Researcher: A tyrosine on one of the target's strands sits amid this site, with helices and loops around it. The target is a MIP18 family-like domain-containing protein from Rhodothermales: MATLHAQIADLLRRVNDPELGINIVDLGLIYGLDYDDGDVTVTMSMTTPACPLSHHIKKSMREVLTPIGGIDRVHVDIVWNPAWSPAMMHPDVRPDRFRAPHA

The starting binder is a nanobody, numbered sequentially along its chain: QVQLVESGGGLVQAGDSLRLACAASGITGKLLLMGWFRQAPGKEREYIARITWFEDFKYYADSVKGRYTISRDNAKNTAYLQMNSLKPEDTANYYCAALVRQRIGGGTVTETYWGQGTQVTVSS

Computed backbone of the complex, before any changes:
């Protein structure tokens, strides 16, 4: 049986960064995930500090998580340290333009 | 206060292995992730590996992929970095960092904390 954390992480893969078109889990944006008495807190960063679509991502997260029984509220905690970088992306989804040059 | 203490550094020969540990203490809330950075003399700090506490998601920089393995022990609030096939270019001060949601007074704060570093020197 998958843990609640695993179930939530799987659902968050349905949420894409609208600029890159890659889900926020594979982007490496999810830094932490907590559940306490019906409250889910997702701790995450963004690909850029000036992203005007952060509320869009938050709305999408609430939409995919709220239908799960036992979740009353979804809190999104945006942090900037450690700063996100393309190196944090899952290798299978990282575009070639973000890879290190050949040594 | 949240404190991170690195251990396991030292002087080794090329081809050798080392295992670093980073133990966190003083956490009143939740440890969210731990990572390892390194800094060689005259170079920028390099992010080399991380592991999340919620799902064991791991990341490695290309420079160490296949040679380093990060792991964690939740009961001890400790991350480990197993470093194999060491090369002279791996010589650096290795720092751990942790992202912690900490309770402070009537609220919480989510901050990154750093260790003091442990030196790894790989001779040829």
């Amino acid at each position: 049986m998958a843990t609640l954390h695993a179930q939530i992480a799987d659902l968050l893969r349905r949420v894409n960064d609208p600029e890159l078109g890659i889900n926020i889990v594979d982007l490496g944006l999810i830094y932490g995930l907590d559940y306490d008495d019906g409250d889910v807190t997702v701790t995450m960063s963004m690909t850029t500090p000036a992203c005007p679509l952060s509320h869009h991502i938050k709305k999408s997260m609430r939409e995919v998580l709220t239908p799960i029984g036992g979740i009353d509220r979804v809190h999104v905690d945006i942090v900037w340290n450690p700063a996100w970088s393309p190196a944090m992306m899952h290798p299978d989804v990282r575009p070639d333009r973000f890879r290190a040059p050949h040594a | 206060q949240v404190q991170l203490v690195e251990s396991g550094g030292g002087l080794v020969q090329a081809g050798d292995s080392l295992r670093l540990a980073c133990a966190a203490s003083g956490i009143t809330g939740k440890l969210l992730l731990m990572g390892w950075f390194r800094q060689a003399p005259g170079k920028e700090r390099e992010y080399i590996a991380r592991i999340t506490w919620f799902e064991d998601f791991k990341y490695y920089a290309d420079s160490v992929k296949g040679r380093y393995t990060i792991s964690r022990d939740n009961a001890k609030n400790t991350a480990y970095l197993q470093m194999n096939s060491l090369k002279p270019e791996d010589t650096a001060n290795y720092y751990c960092a942790a992202l912690v949601r900490q309770r402070i007074g009537g609220g919480t704060v989510t901050e990154t904390y750093w260790g003091q570093g442990t030196q790894v020197t790989v001779s040829s």

Modeller: That tyrosine is the target's Tyr31. Every structure and outcome here is computed, and none is measured. Each step is compared with the parent sequence, the best design up to that point.

Researcher: What is the expected effect of K30R, L32T, T110V and T112Q?

Modeller: Much weaker predicted binding. No reliable pose emerges, so only the old contacts are known. In CDR1, Lys30 lies against target Asp34, and Leu32 against target Gly32 and Thr43. In CDR3, Thr110 and Thr112 hydrogen-bond to target Asp77 and the Asn81 backbone. Valine lacks threonine's hydroxyl, which may matter, but no replacement is isolated.

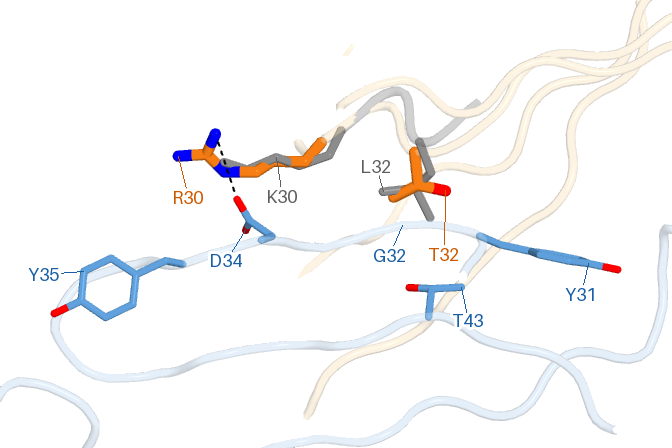
L32T and K30R near target Gly32, Asp34 and Thr43, with old side chains gray, new ones orange and target residues blue. Here and below, any dashes link polar atoms that lie close in one sampled model; the description keeps to bonds found in a majority of the models.

Researcher: Would F57L with L99V make the binder better?

Modeller: Probably, and by a large predicted margin, so both carry forward. In CDR2, Phe57 rests on target Ala9 and Val25, whereas leucine only grazes Arg13 and Val25. In CDR3, Val99 loosens leucine's contact with target Tyr31. Framework Phe37 and Tyr47 gain target Pro82 and Ala87, so smaller side chains may let the binder settle differently.

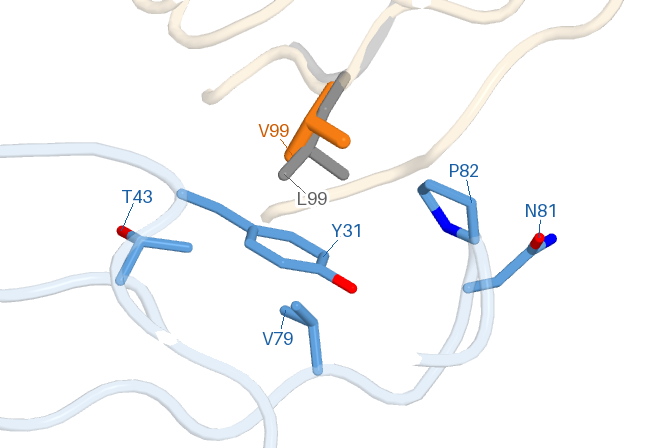
L99V near target Tyr31, Thr43, Asn81 and Pro82.

Researcher: Do F54T and T112H cost us anything?

Modeller: Yes, a large predicted loss, with no dependable pose. The parent's CDR2 Phe54 fills a patch formed by target His5, Ala9, Ile30, Gly32 and Leu33, which threonine is probably too small to cover. Replacing Thr112 also puts its bond to the target's Asn81 backbone at risk.

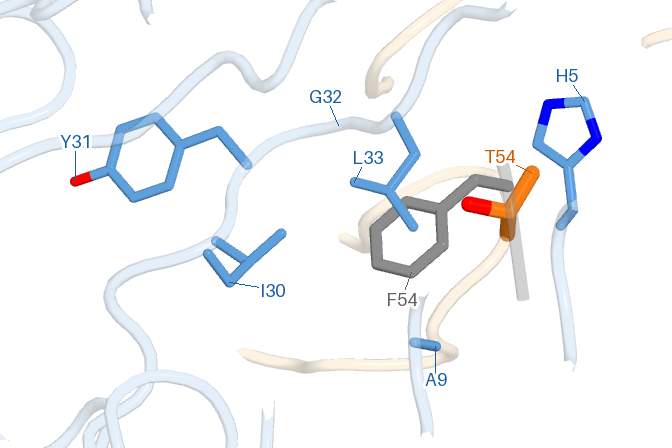
F54T near target His5, Ala9, Ile30, Gly32 and Leu33.

Researcher: V99L with G107R: gain, loss or wash?

Modeller: A predicted loss. Leu99 regains target Tyr31, and CDR3 position 107 makes no lasting contact either way. Elsewhere, binder Leu32 leaves target Gly32 and binder Glu55 loses a salt bridge to target Arg13. The local contacts don't explain the decline.

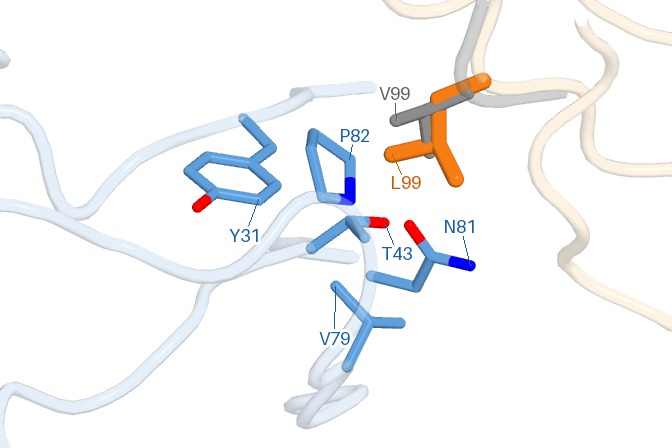
V99L near target Tyr31, Val79 and Pro82.

Researcher: What should we expect from L32F and L33I?

Modeller: Binding is expected to fall sharply, and no pose is trustworthy. These CDR1 leucines lie on the target's strands, Leu32 on Gly32 and Thr43, and Leu33 on Tyr31. A rigid ring or a branch near the backbone may fit that surface poorly.

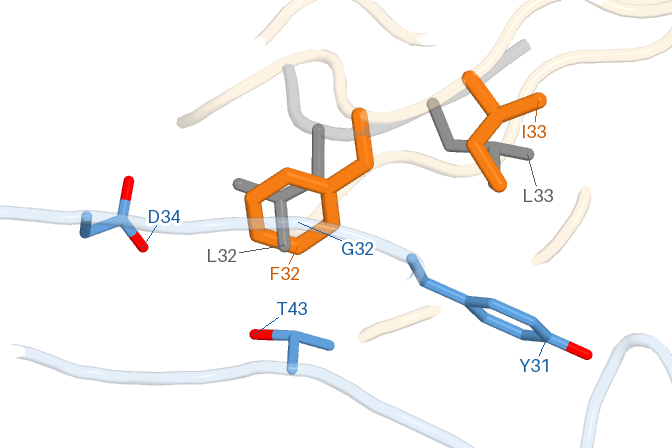
L32F and L33I near target Tyr31, Gly32 and Thr43.

Researcher: Would K58I, V99L, T108I and T112Q improve it?

Modeller: Probably, yes, and they enter the parent sequence. Leu99 again meets target Tyr31, as do CDR2 Arg50 and Thr52. Gln112 gives up threonine's bond to the target's Asn81 backbone but stays against Pro82. Positions 58 in CDR2 and 108 in CDR3 have no stable contact. Fuller burial of the tyrosine may help, though V99L also appears in a losing step and cannot take the credit alone.

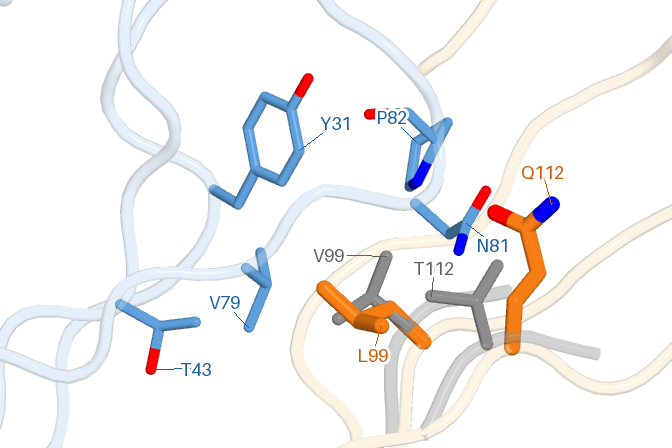
V99L and T112Q near target Tyr31, Asn81 and Pro82.

Researcher: Is there a cost to L33M, F54I, Y59S and L99I?

Modeller: Yes, a heavy one in the prediction. Ile54 keeps only target His5 from the phenylalanine's patch. In CDR2, Ser59 keeps target Met88 but loses Ala87. Ile99 moves from target Tyr31 to Pro82, although Met33 settles onto that tyrosine. Lost aromatic coverage is a plausible cause.

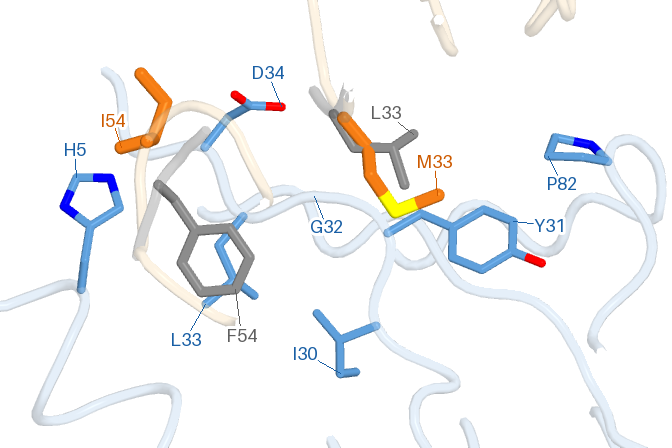
F54I and L33M near target His5, Ile30, Tyr31 and Leu33.

Researcher: Gain, loss or wash for F54M, E55S, L57W and Q112I?

Modeller: A large computed loss. Met54 also reaches only target His5. Ser55 drops the glutamate's faint helix contacts, and Ile112 shifts from target Pro82 to Asn81. Trp57 adds target Ala9 and Ile30 to Val25, but that apparently cannot compensate.

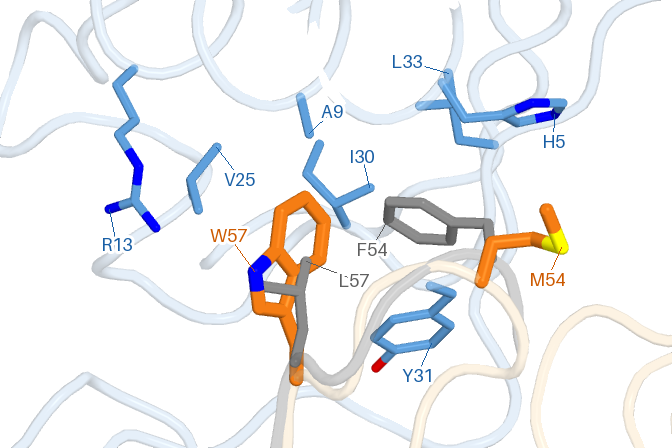
F54M and L57W near target His5, Ala9, Val25 and Ile30.

Researcher: What is the expected effect of K30S, L32H, V100I and G107R?

Modeller: Stronger predicted binding, and all are kept. Ser30 hydrogen-bonds to target Asp34, where lysine only rested. His32 preserves leucine's contacts with target Gly32 and Thr43 while adding hydrogen bonds to Asp34 and Thr43. Binder Arg101 and Glu55 gain salt bridges to target Asp77 and Arg13. CDR3 positions 100 and 107 make no persistent contact, so the likeliest explanation is polar groups matching a polar stretch of strand.

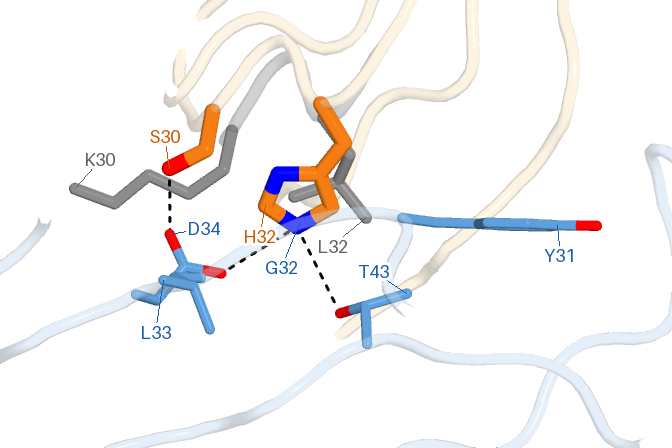
L32H and K30S near target Gly32, Asp34 and Thr43.

Researcher: Would S30H, T52Q, L57S and R101N make it better?

Modeller: Probably not; it looks far worse, with no credible pose. In the parent, CDR3 Arg101 bridges target Asp34 and Asp77, which neutral asparagine cannot do. Also at stake are Ser30's bond to target Asp34, Leu57's contact with target Val25 and Thr52's light touch on target Ile30 and Tyr31.

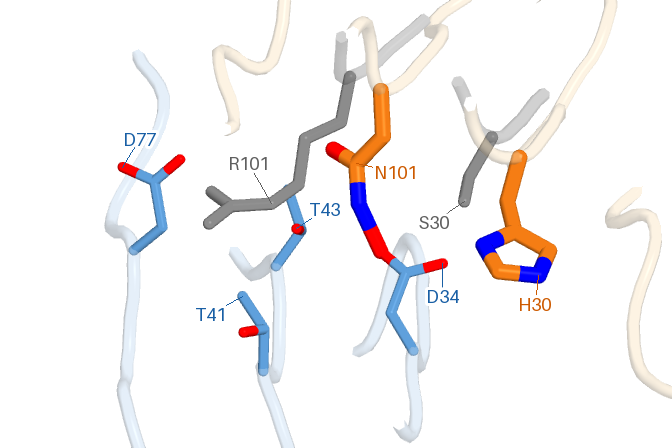
R101N and S30H near target Asp34, Thr41 and Asp77.

Researcher: Do we give anything up with F54W, E55L, L99N and T110Y?

Modeller: Yes, much of the predicted binding, and the pose moves. Trp54 retains only target His5, so a bigger ring seems no substitute. Leu55 trades the bridge to target Arg13 for contact with His5 and Leu33. Asn99 leaves target Tyr31 for the Asn81 backbone. Tyr110 reaches target Tyr31 and Thr43 but loses the bond to Asp77.

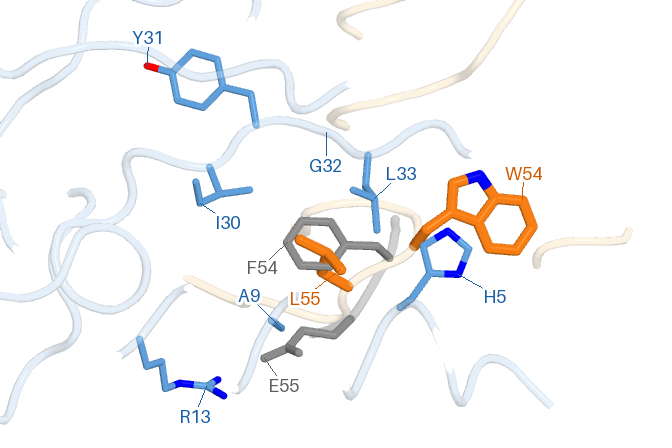
F54W and E55L near target His5, Arg13 and Leu33.

Researcher: Y59M and T110Y: gain, loss or wash?

Modeller: A steep predicted loss. Met59 slides from target Ala87 and Met88 to Met89 and His90. Tyr110 bonds to target Asp77 and Thr43, while binder His32 loses its own bond to Thr43. The larger side chain may disturb that network, though the change at 59 could matter as much.

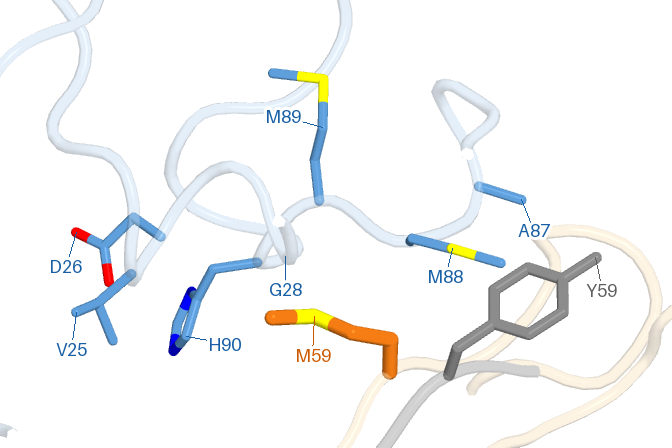
Y59M near target Ala87, Met88, Met89 and His90.

Researcher: What do you expect from S30R, R50F, E55D and L57F?

Modeller: Greatly diminished binding in the model. Arg30 forms a salt bridge with target Asp34 in place of serine's hydrogen bond, but the shorter Asp55 misses target Arg13. Phe50 rests on target Pro82 and Met88, where arginine brushes Gly28, Tyr31 and Met88. Phe57 moves from target Val25 to Gly28. The added rings may seat CDR2 poorly.

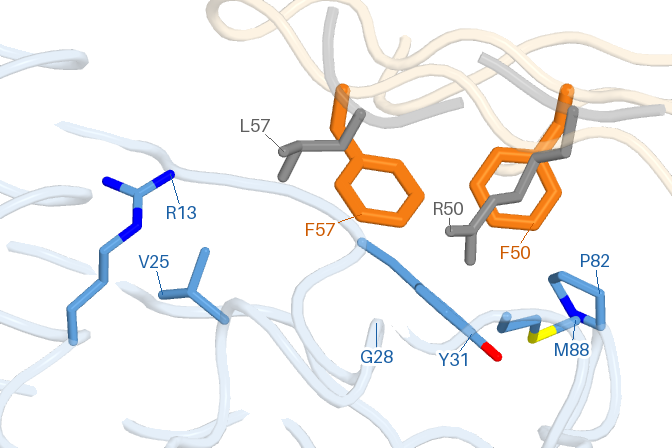
R50F and L57F near target Val25, Gly28, Pro82 and Met88.

Researcher: Would S30R, F54H, T110R and Q112S help?

Modeller: Probably not; the prediction is far worse and the binder shifts. Arg30 pairs with target Asp34, and Arg110 with both Asp34 and Asp77. Ser112 bonds to the target's Asn81 backbone but leaves Pro82. His54 keeps only target His5, and binder His32 loses its bond to target Thr43. Extra salt bridges do not appear to offset the disrupted fit.

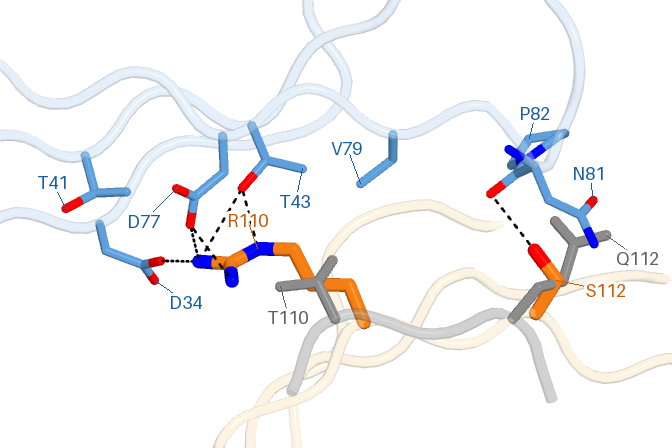
T110R and Q112S near target Asp34, Asp77, Asn81 and Pro82.

Researcher: Do H32Q and E55A cost us anything?

Modeller: No, predicted binding improves, and both join the parent sequence. Gln32 keeps histidine's bonds to target Asp34 and Thr43 and adds one to the target's Leu33 backbone, perhaps because its flexible amide reaches more easily. Ala55 gives up the bridge to target Arg13, which therefore looks dispensable. Binder Leu57 also gains target Ile30.

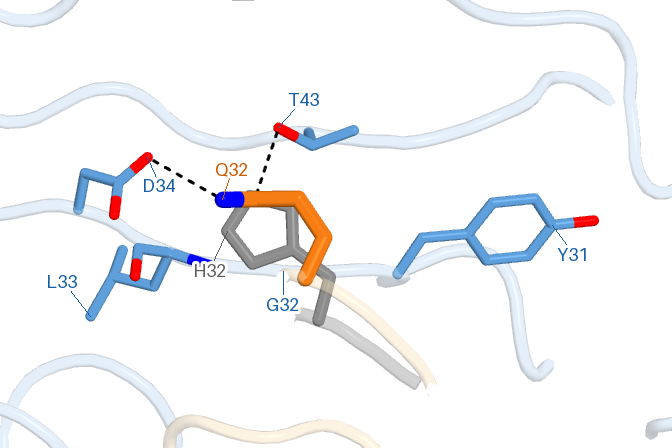
H32Q near target Gly32, Leu33, Asp34 and Thr43.

Researcher: R50Y with Y59F: gain, loss or wash?

Modeller: A predicted loss. Tyr50 exchanges arginine's hydrogen bond to the target's Gly28 backbone for contact with Pro82 and Met88. Framework Tyr47 loses those same target residues, suggesting displacement. Phe59 keeps target Met88 but trades Ala87 for Gly28.

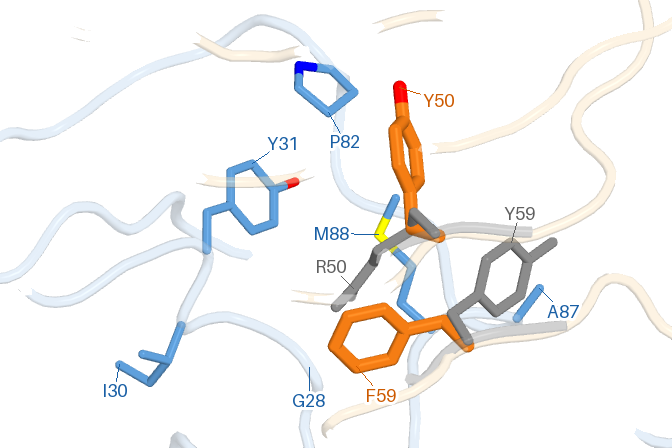
R50Y and Y59F near target Gly28, Pro82, Ala87 and Met88.

Researcher: Which design comes out best?

Modeller: The one from the H32Q and E55A step, predicted to bind far better than the start, with a confidently modelled interface: QVQLVESGGGLVQAGDSLRLACAASGITGSLQLMGWFRQAPGKEREYIARITWFADLIYYADSVKGRYTISRDNAKNTAYLQMNSLKPEDTANYYCAALIRQRIGGRIVTEQYWGQGTQVTVSS

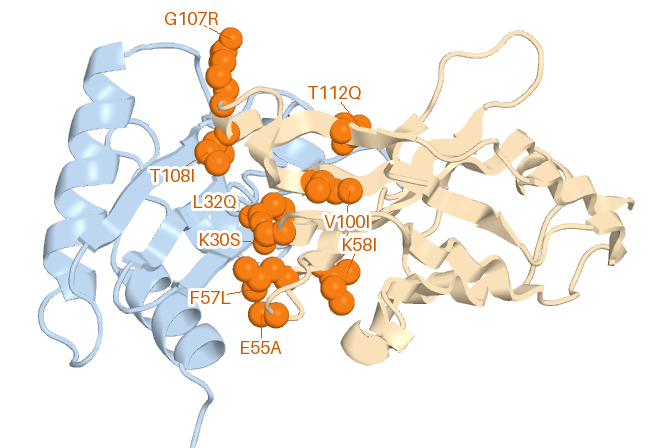
The whole final complex, with the target pale blue, the binder pale orange and side chains that differ from the start as orange spheres.

Researcher: What does this target want from a binder?

Modeller: The predictions favor polar partners along its strands: a small hydroxyl at binder position 30 for target Asp34, glutamine or histidine at 32 for Asp34 and Thr43, Arg101 between Asp34 and Asp77, and a compact Thr110 beside Asp77.

They also favor close nonpolar cover. Binder Phe54 fills the patch at target His5, Ile30, Gly32 and Leu33, and binder Leu57 covers target Val25. Binder Leu33, Thr52 and Leu99 surround target Tyr31, while binder Tyr47, Tyr59 and Gln112 cover target Pro82, Ala87 and Met88. Binder Arg50 bonds to the target's Gly28 backbone, and framework Asp62 pairs with target Arg94.

They disfavor replacing Phe54 or Tyr59, putting rings at 50 or 57, adding bulk at 110 and removing the charge at 101. Those replacements all come with others, so each warning is an inference.